# Substitutions in a minibinder against methylated-DNA--[protein]-cysteine S-methyltransferase

The target is methylated-DNA--[protein]-cysteine S-methyltransferase from Pseudomonadota.

Target sequence: MLVRIKNNQAILNAPFGSILLTFADGDLIKCELSEAAVEEDLGSFVGHKAVKALQSYLKGDIHVLDSWKPSEDGTEFRRRVWKEIAKVRAGDTVTYGQIADSLDSSPRAVGSACGDNPLPIFVGCHRVVGKSNLGGFAHSAENVSIKCWLLKHEQQNM

Starting binder: SKEDLERIKKLAKQARKELKKIKKTGGKKKDRRKFLEFISQIAYIAIRMKSDRDSGFKIIDELMEAFNQ

All structures and effects on binding described here are computed predictions, not measurements.

## Arginine 33 to alanine, glutamine 41 to lysine, alanine 43 to glutamate, isoleucine 47 to valine

In the starting binder, our first reference, Ala43 rests against the target's Leu134 and Cys148, and Ile47 against its Leu151. Arg33 grazes target Glu142, and Gln41 target Ser132 and Asn133. What happens when all four change?

Predicted binding is far weaker, and the mutant cannot be placed reliably. Burying a charged glutamate against nonpolar side chains may be costly, although no substitution is tested alone.

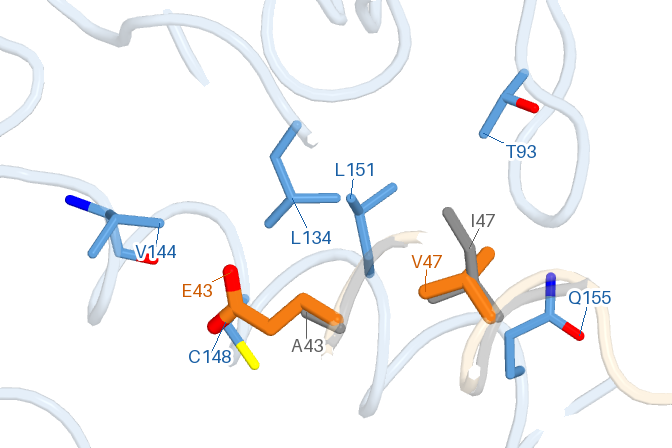
Alanine 43 to glutamate and isoleucine 47 to valine, overlaid on the reference pose, with old side chains gray, new ones orange and target residues, including Leu134, Cys148 and Leu151, blue. These views use one predicted model apiece and draw its polar contacts as dashes; the discussion ignores those that don't recur across predictions.

## Arginine 53 to lysine

Binder Arg53 lies against the target's Gln155 and hydrogen-bonds to it. Does the choice of positive side chain matter?

Predicted affinity is higher, so this mutant becomes the reference. Lys53 keeps the same interactions with a smaller charged tip; the contacts do not explain the gain.

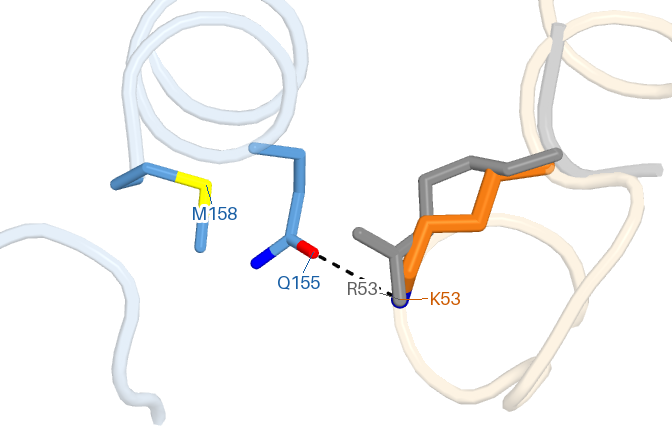
Arginine 53 to lysine, beside target Gln155 and Met158.

## Glutamate 37 to glutamine, isoleucine 47 to leucine, phenylalanine 57 to aspartate, methionine 64 to tyrosine

Binder Glu37 hydrogen-bonds to target Asn133, and Met64 brushes target Ser145. Ile47 and Phe57 meet the target's Leu151 and Lys152 respectively, and share its Gln155. How does this mutant fare?

It comes out far behind in the prediction, with no dependable bound structure. Trading an aromatic ring for a short, charged aspartate may remove useful packing, but the other substitutions could contribute.

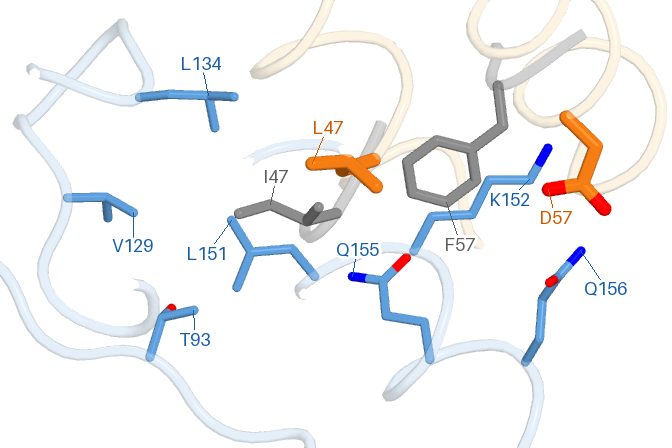
Isoleucine 47 to leucine and phenylalanine 57 to aspartate, with target Leu151, Lys152 and Gln155.

## Glutamine 41 to arginine

Binder Gln41 only skims the target's Ser132 and Asn133. What does a longer, charged side chain do?

Predicted binding is essentially unchanged, and the reference stays. Arg41 makes the same glancing contacts, suggesting that this position contributes little.

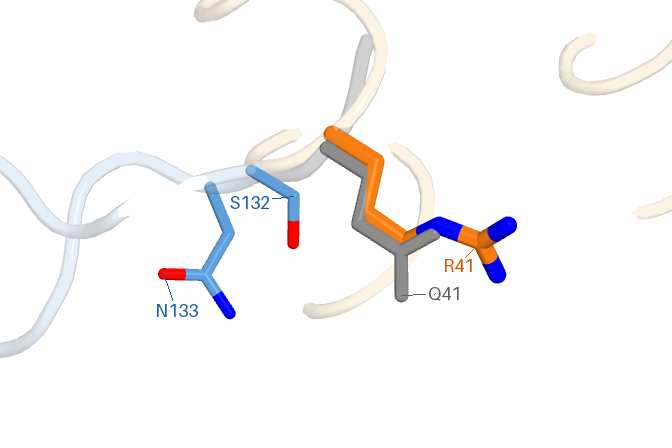
Glutamine 41 to arginine, near target Ser132 and Asn133.

## Arginine 33 to alanine, leucine 36 to isoleucine, alanine 43 to valine, tyrosine 44 to phenylalanine

Binder Tyr44 lies along a target loop (Val129, Lys131, Ser132, Asn133), hydrogen-bonding to the Lys131 backbone. Arg33 grazes target Ala141, Leu36 meets target Glu142 and Val144, and Ala43 touches target Leu134. How does a more hydrophobic set compare?

It draws level in silico and is not kept. Phe44 lacks the hydrogen bond but still meets the loop, Val43 adds target Cys148 and Leu151, and Ile36 touches target Val144 and Ser145. Binder Ser40 loses its hydrogen bond and Ile60 its packing, so gains and losses may cancel.

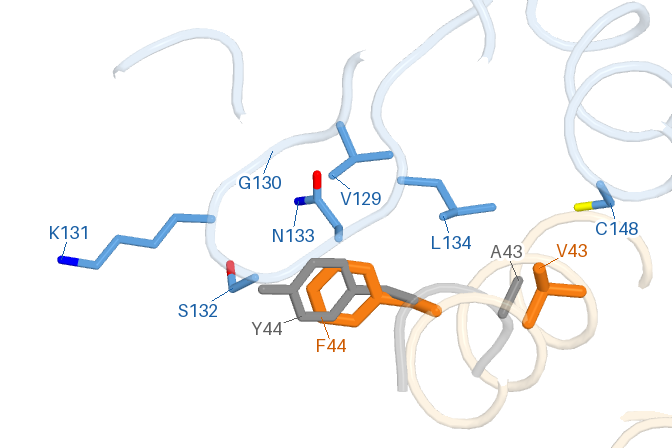
Tyrosine 44 to phenylalanine and alanine 43 to valine, with target Val129 through Leu134 and Cys148.

## Isoleucine 39 to methionine, serine 40 to isoleucine, tyrosine 44 to histidine, aspartate 61 to glutamine

Binder Ser40 and Tyr44 hydrogen-bond to the target backbone at Leu134 and Lys131, Asp61 forms a salt bridge with target Lys152, and Ile39 has no lasting contact. What follows from replacing them?

Predicted affinity is much lower, and no trustworthy pose emerges. Isoleucine has no hydroxyl to bond with and glutamine no charge for a salt bridge; either loss could matter.

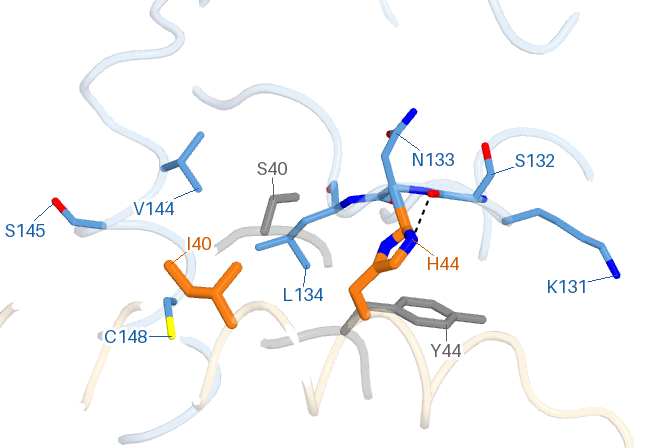
Tyrosine 44 to histidine and serine 40 to isoleucine, with target Lys131 through Leu134 and Val144.

## Leucine 36 to methionine, alanine 43 to valine, tyrosine 44 to glutamine, isoleucine 60 to valine

Binder Tyr44 covers the target loop, Leu36 meets target Glu142 and Val144, and Ala43 and Ile60 touch target Leu134 and Cys148 respectively. Does this combination shift the prediction?

Predicted affinity hardly moves, so the reference stands. Gln44 hydrogen-bonds to the backbone of target Gly130 and Lys131, and Met36 meets target Val144 and Ser145. Val43 reaches the target's Cys148 as Val60 lets go, perhaps compensating.

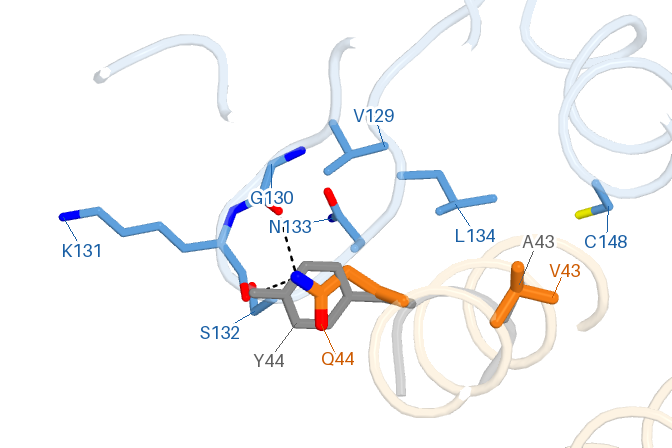
Tyrosine 44 to glutamine and alanine 43 to valine, with target Gly130, Lys131, Leu134 and Cys148.

## Arginine 33 to leucine, leucine 36 to methionine, tyrosine 44 to phenylalanine, arginine 48 to histidine

Binder Arg48 has no stable partner, Arg33 grazes target Ala141, Leu36 meets target Glu142 and Val144, and Tyr44 bonds to the target loop. What do these substitutions do together?

They are predicted to boost binding, and all four join Lys53 in the reference. His48 gains a hydrogen bond to target Thr93, while Phe44 preserves the loop packing without a hydroxyl. Met36 rests on target Val144, and Leu33 stays peripheral. The new bond is a plausible contributor, though it is not isolated.

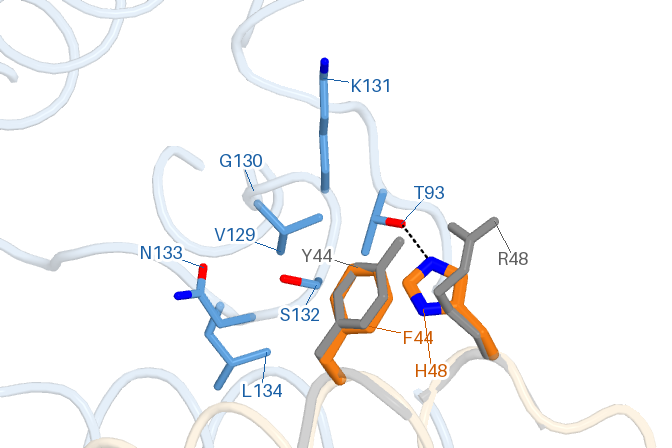
Tyrosine 44 to phenylalanine and arginine 48 to histidine, with target Thr93 and Val129 through Leu134.

## Leucine 33 to phenylalanine, glutamate 37 to histidine, phenylalanine 44 to arginine, isoleucine 60 to arginine

Binder Leu33 brushes target Ala141 and Glu142, Glu37 bonds to target Asn133, and Phe44 and Ile60 cover the target's loop and Cys148. How are their replacements received?

The mutant underperforms badly in silico, and its placement is uncertain. Two long, charged arginines probably fit poorly where hydrophobic side chains sat.

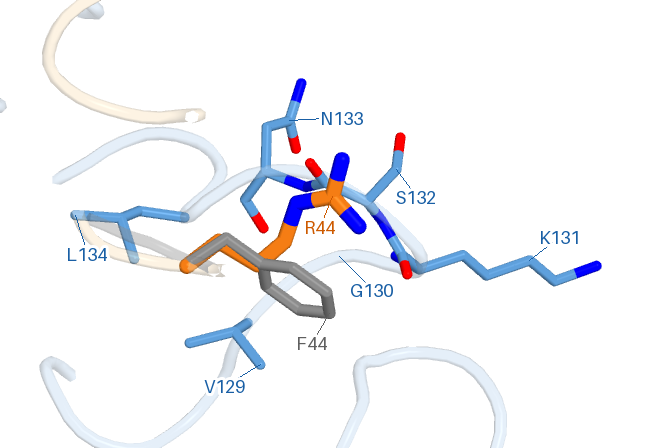
Phenylalanine 44 to arginine, overlaid on the reference pose beside target Val129 through Leu134.

## Arginine 32 to leucine, leucine 33 to lysine, serine 40 to lysine, glutamine 41 to threonine

Binder Ser40 nestles against target Leu134 and bonds to its backbone. Arg32 and Leu33 skim the target around Glu142, and Gln41 around Asn133. What is the effect of changing them?

Predicted binding is much weaker. Lys40 spreads over target Asn133 through Gly135 and Val144, with a bond between backbones at Leu134, and Thr41 bonds to target Asn133. However, Ile60 leaves target Cys148, suggesting that making room for lysine shifts the binder.

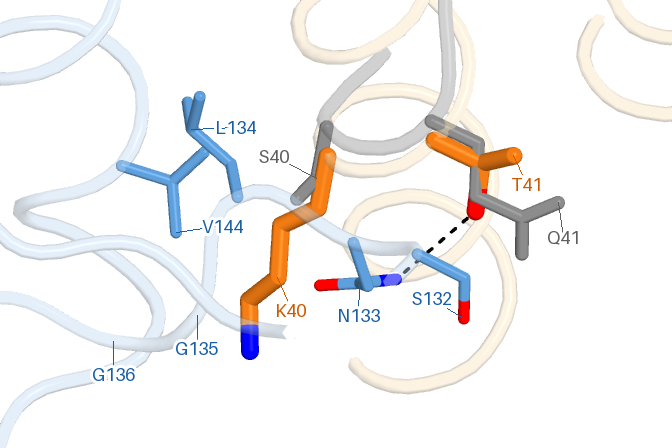
Serine 40 to lysine and glutamine 41 to threonine, with target Asn133, Leu134, Gly135 and Val144.

## Aspartate 54 to glutamine

Binder Asp54 just reaches the target's Gln156. Does a longer, neutral side chain make a difference?

Predicted affinity stays about the same, and Asp54 is retained. Gln54 hydrogen-bonds to that glutamine, and binder Met36 adds target Ser145. A bond at the rim may merely replace one with water.

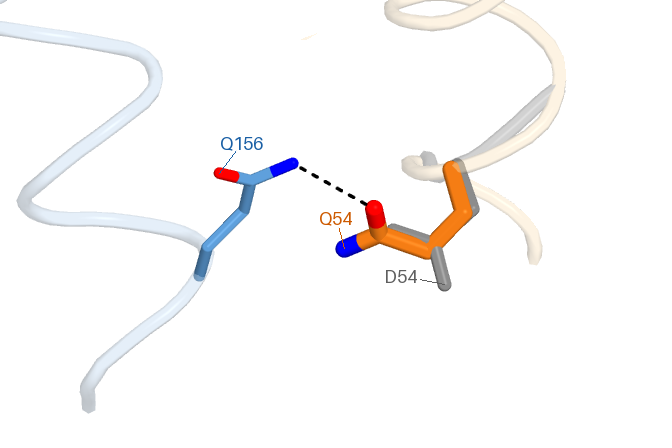
Aspartate 54 to glutamine, beside target Gln156.

## Lysine 29 to leucine

Binder Lys29 makes only faint contact with the target's Glu142. What if it becomes nonpolar?

The substitution is predicted to diminish binding. Leu29 has no persistent contact. Lost attraction between opposite charges is a possible cause, since that needs no close packing.

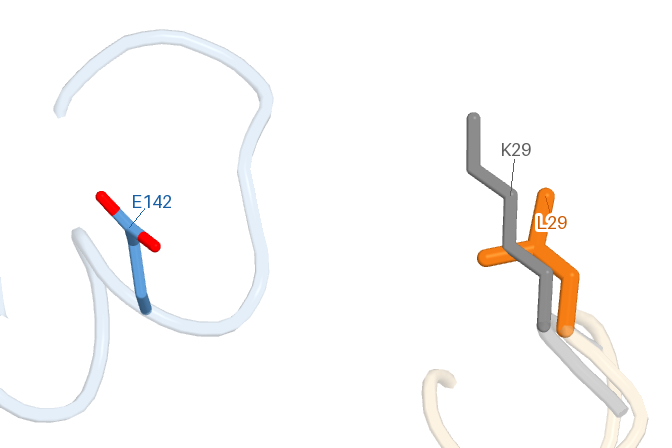
Lysine 29 to leucine, near target Glu142.

## Asparagine 68 to lysine

Binder Asn68 does not engage the target. Does a positive charge here register?

The mutant ties with the reference in the prediction and is set aside. Lys68 also finds no partner, probably being too distant.

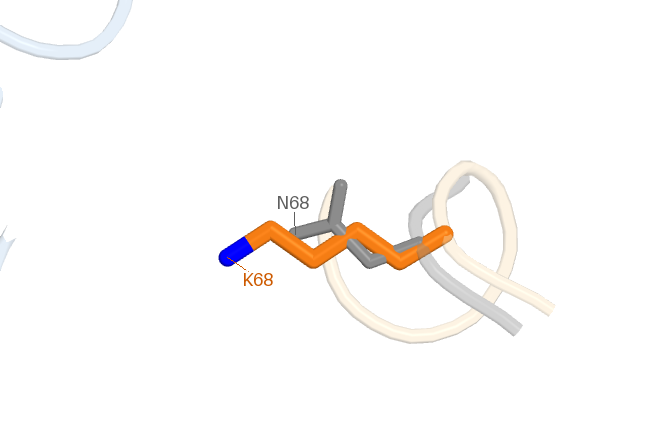
Asparagine 68 to lysine, with no target residue close enough to draw.

## Alanine 43 to valine, phenylalanine 44 to asparagine, aspartate 54 to serine, phenylalanine 57 to valine

Binder Phe44 covers the target loop, and Phe57 the target's Lys152 and Gln155. Ala43 touches target Leu134, and Asp54 grazes target Gln156. Where does this mutant land?

It falls far behind in the prediction. Asn44 bonds to the backbone of target Gly130 and Asn133 but covers less of the loop, and Val57 meets only target Gln156. Val43 takes over target Leu151 and Cys148 from binder Ile47 and Ile60. Since Val43 appears in two neutral mutants, the lost rings seem the likelier cause.

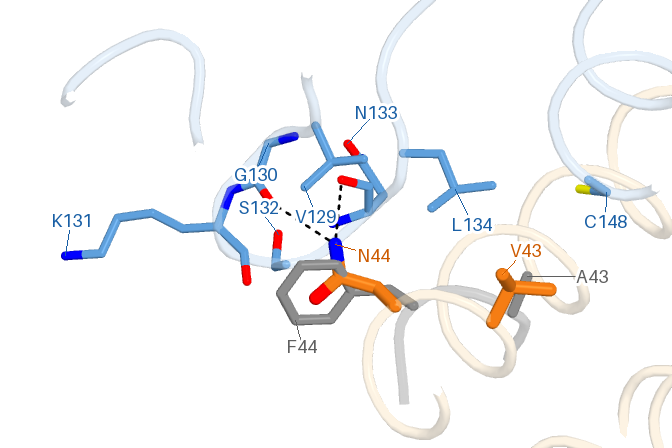
Phenylalanine 44 to asparagine and alanine 43 to valine, with target Gly130, Asn133, Leu134 and Cys148.

## Serine 40 to phenylalanine

Binder Ser40 sits against target Leu134, bonded to its backbone. How does an aromatic ring do here?

Predicted affinity is far lower, with no reliable pose. This substitution alone is enough, probably because the ring both removes the hydroxyl and crowds the target loop.

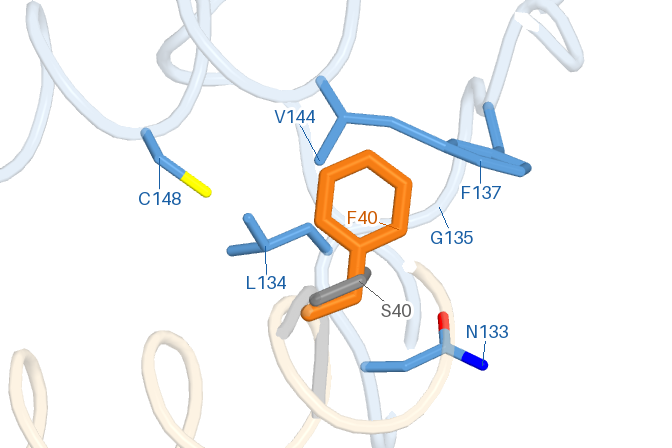
Serine 40 to phenylalanine, with target Leu134, Gly135, Phe137 and Val144.

## Serine 40 to leucine

What about leucine in place of the same serine, against target Leu134?

This mutant also underperforms heavily in silico. Leu40 touches target Asn133, Leu134, Ala138 and Val144, and its backbone bonds to that of Leu134. Yet binder Glu37 and His48 lose their hydrogen bonds, and Ile60 its packing. Extra bulk appears to buy local contacts at the expense of the wider fit.

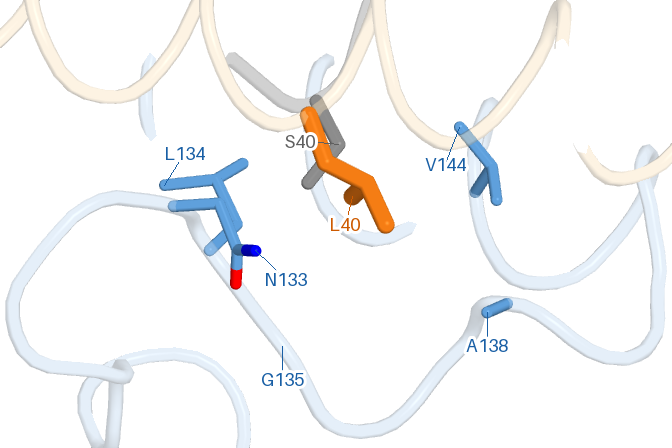
Serine 40 to leucine, with target Asn133, Leu134, Ala138 and Val144.

## Glutamate 65 to arginine

Binder Glu65 has no regular partner on the target. Does reversing its charge matter?

Predicted binding holds steady, and the reference is unchanged. Arg65 likewise stays clear of the target, which probably explains the indifference.

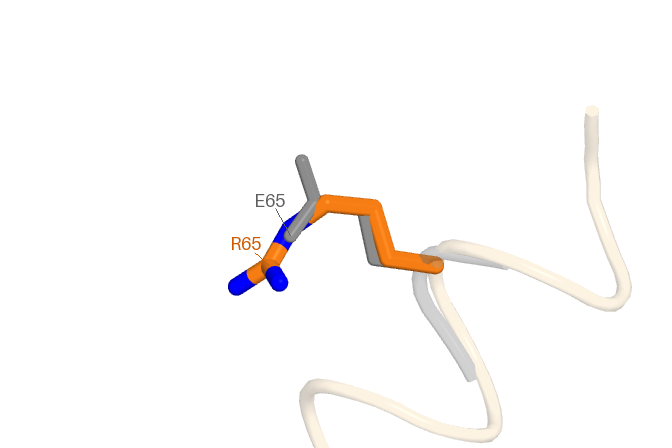
Glutamate 65 to arginine, with no target residue within drawing range.

## Lysine 29 to arginine, leucine 33 to histidine, methionine 36 to phenylalanine, phenylalanine 57 to glutamine

Binder Lys29 and Leu33 brush the target around Glu142, Met36 rests on its Val144, and Phe57 on its Lys152 and Gln155. What comes of exchanging them?

The set is predicted to diminish binding sharply. Phe36 meets target Ala141 and Glu142, Gln57 only skims the target helix, and Arg29 and His33 are disengaged. Binder Phe44 also loses target Val129. Looser packing at position 57 may be responsible, as may bulk at 36.

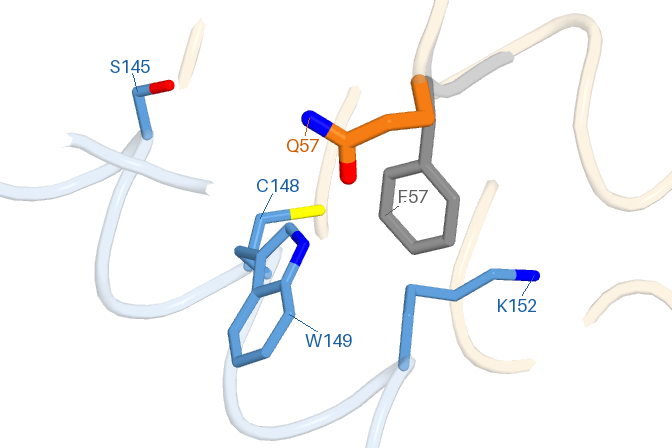
Phenylalanine 57 to glutamine, with the reference binder overlaid on the new pose near target Ser145, Cys148, Trp149 and Lys152.

## Lysine 29 to glutamate, serine 40 to methionine, glutamine 41 to leucine, alanine 43 to leucine

Binder Ser40 and Ala43 both contact target Leu134, while Lys29 grazes target Glu142, and Gln41 target Ser132 and Asn133. How does this set perform?

Predicted binding is weaker. Met40 and Leu43 pack against the target helix around Cys148, and Glu29 bonds to the backbone of target Ala141. Binder Glu37, His48 and Ile60 lose their contacts, as with Leu40, again suggesting displacement by larger side chains.

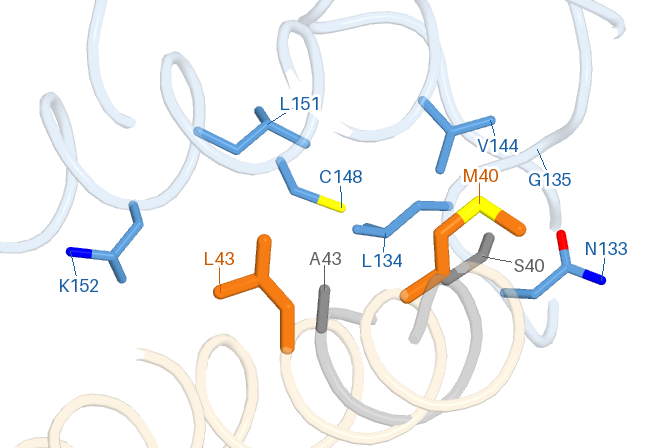
Serine 40 to methionine and alanine 43 to leucine, with target Leu134, Val144, Cys148 and Leu151.

## What this target wants from a binder

The best design in the predictions carries arginine 33 to leucine, leucine 36 to methionine, tyrosine 44 to phenylalanine, arginine 48 to histidine and arginine 53 to lysine.

Final binder: SKEDLERIKKLAKQARKELKKIKKTGGKKKDRLKFMEFISQIAFIAIHMKSDKDSGFKIIDELMEAFNQ

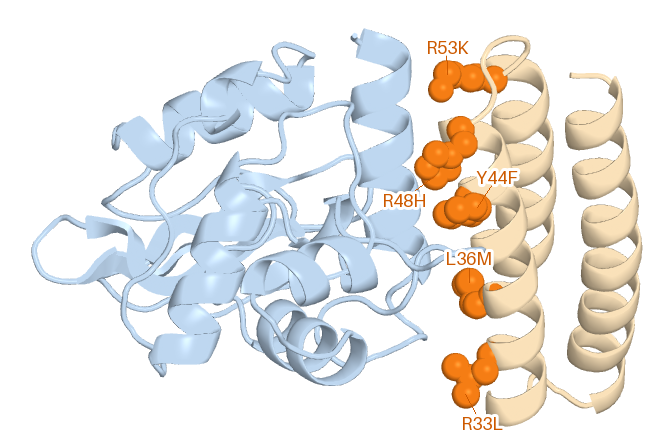
The final complex, with the target pale blue, the binder pale orange and side chains that differ from the start as orange spheres.

Most clearly, the predictions favor a small, hydrogen-bonding serine at binder position 40, against target Leu134. Every mutant with a larger residue there comes out behind. Along the adjoining target loop they favor phenylalanine or tyrosine at binder position 44, although glutamine is tolerated in one combination. Binder Glu37 and His48 supply hydrogen bonds to target Asn133 and Thr93.

Against the target helix from Val144 to Gln155, the favored binder presents hydrophobic Met36, Ile47, Phe57 and Ile60, with alanine or valine nearby at 43. Its Lys53 bonds to target Gln155, and its Asp61 pairs with target Lys152. Lysine is preferred over arginine at 53 and over leucine at 29, while the single substitutions at binder positions 41, 54, 65 and 68 make little predicted difference.

The predictions argue against bulk at binder position 40 and, less certainly because these substitutions come in groups, against charge at 43, 44 or 60 and loss of the ring at 57. They tend to favor preserving the whole contact pattern over adding contacts at one spot.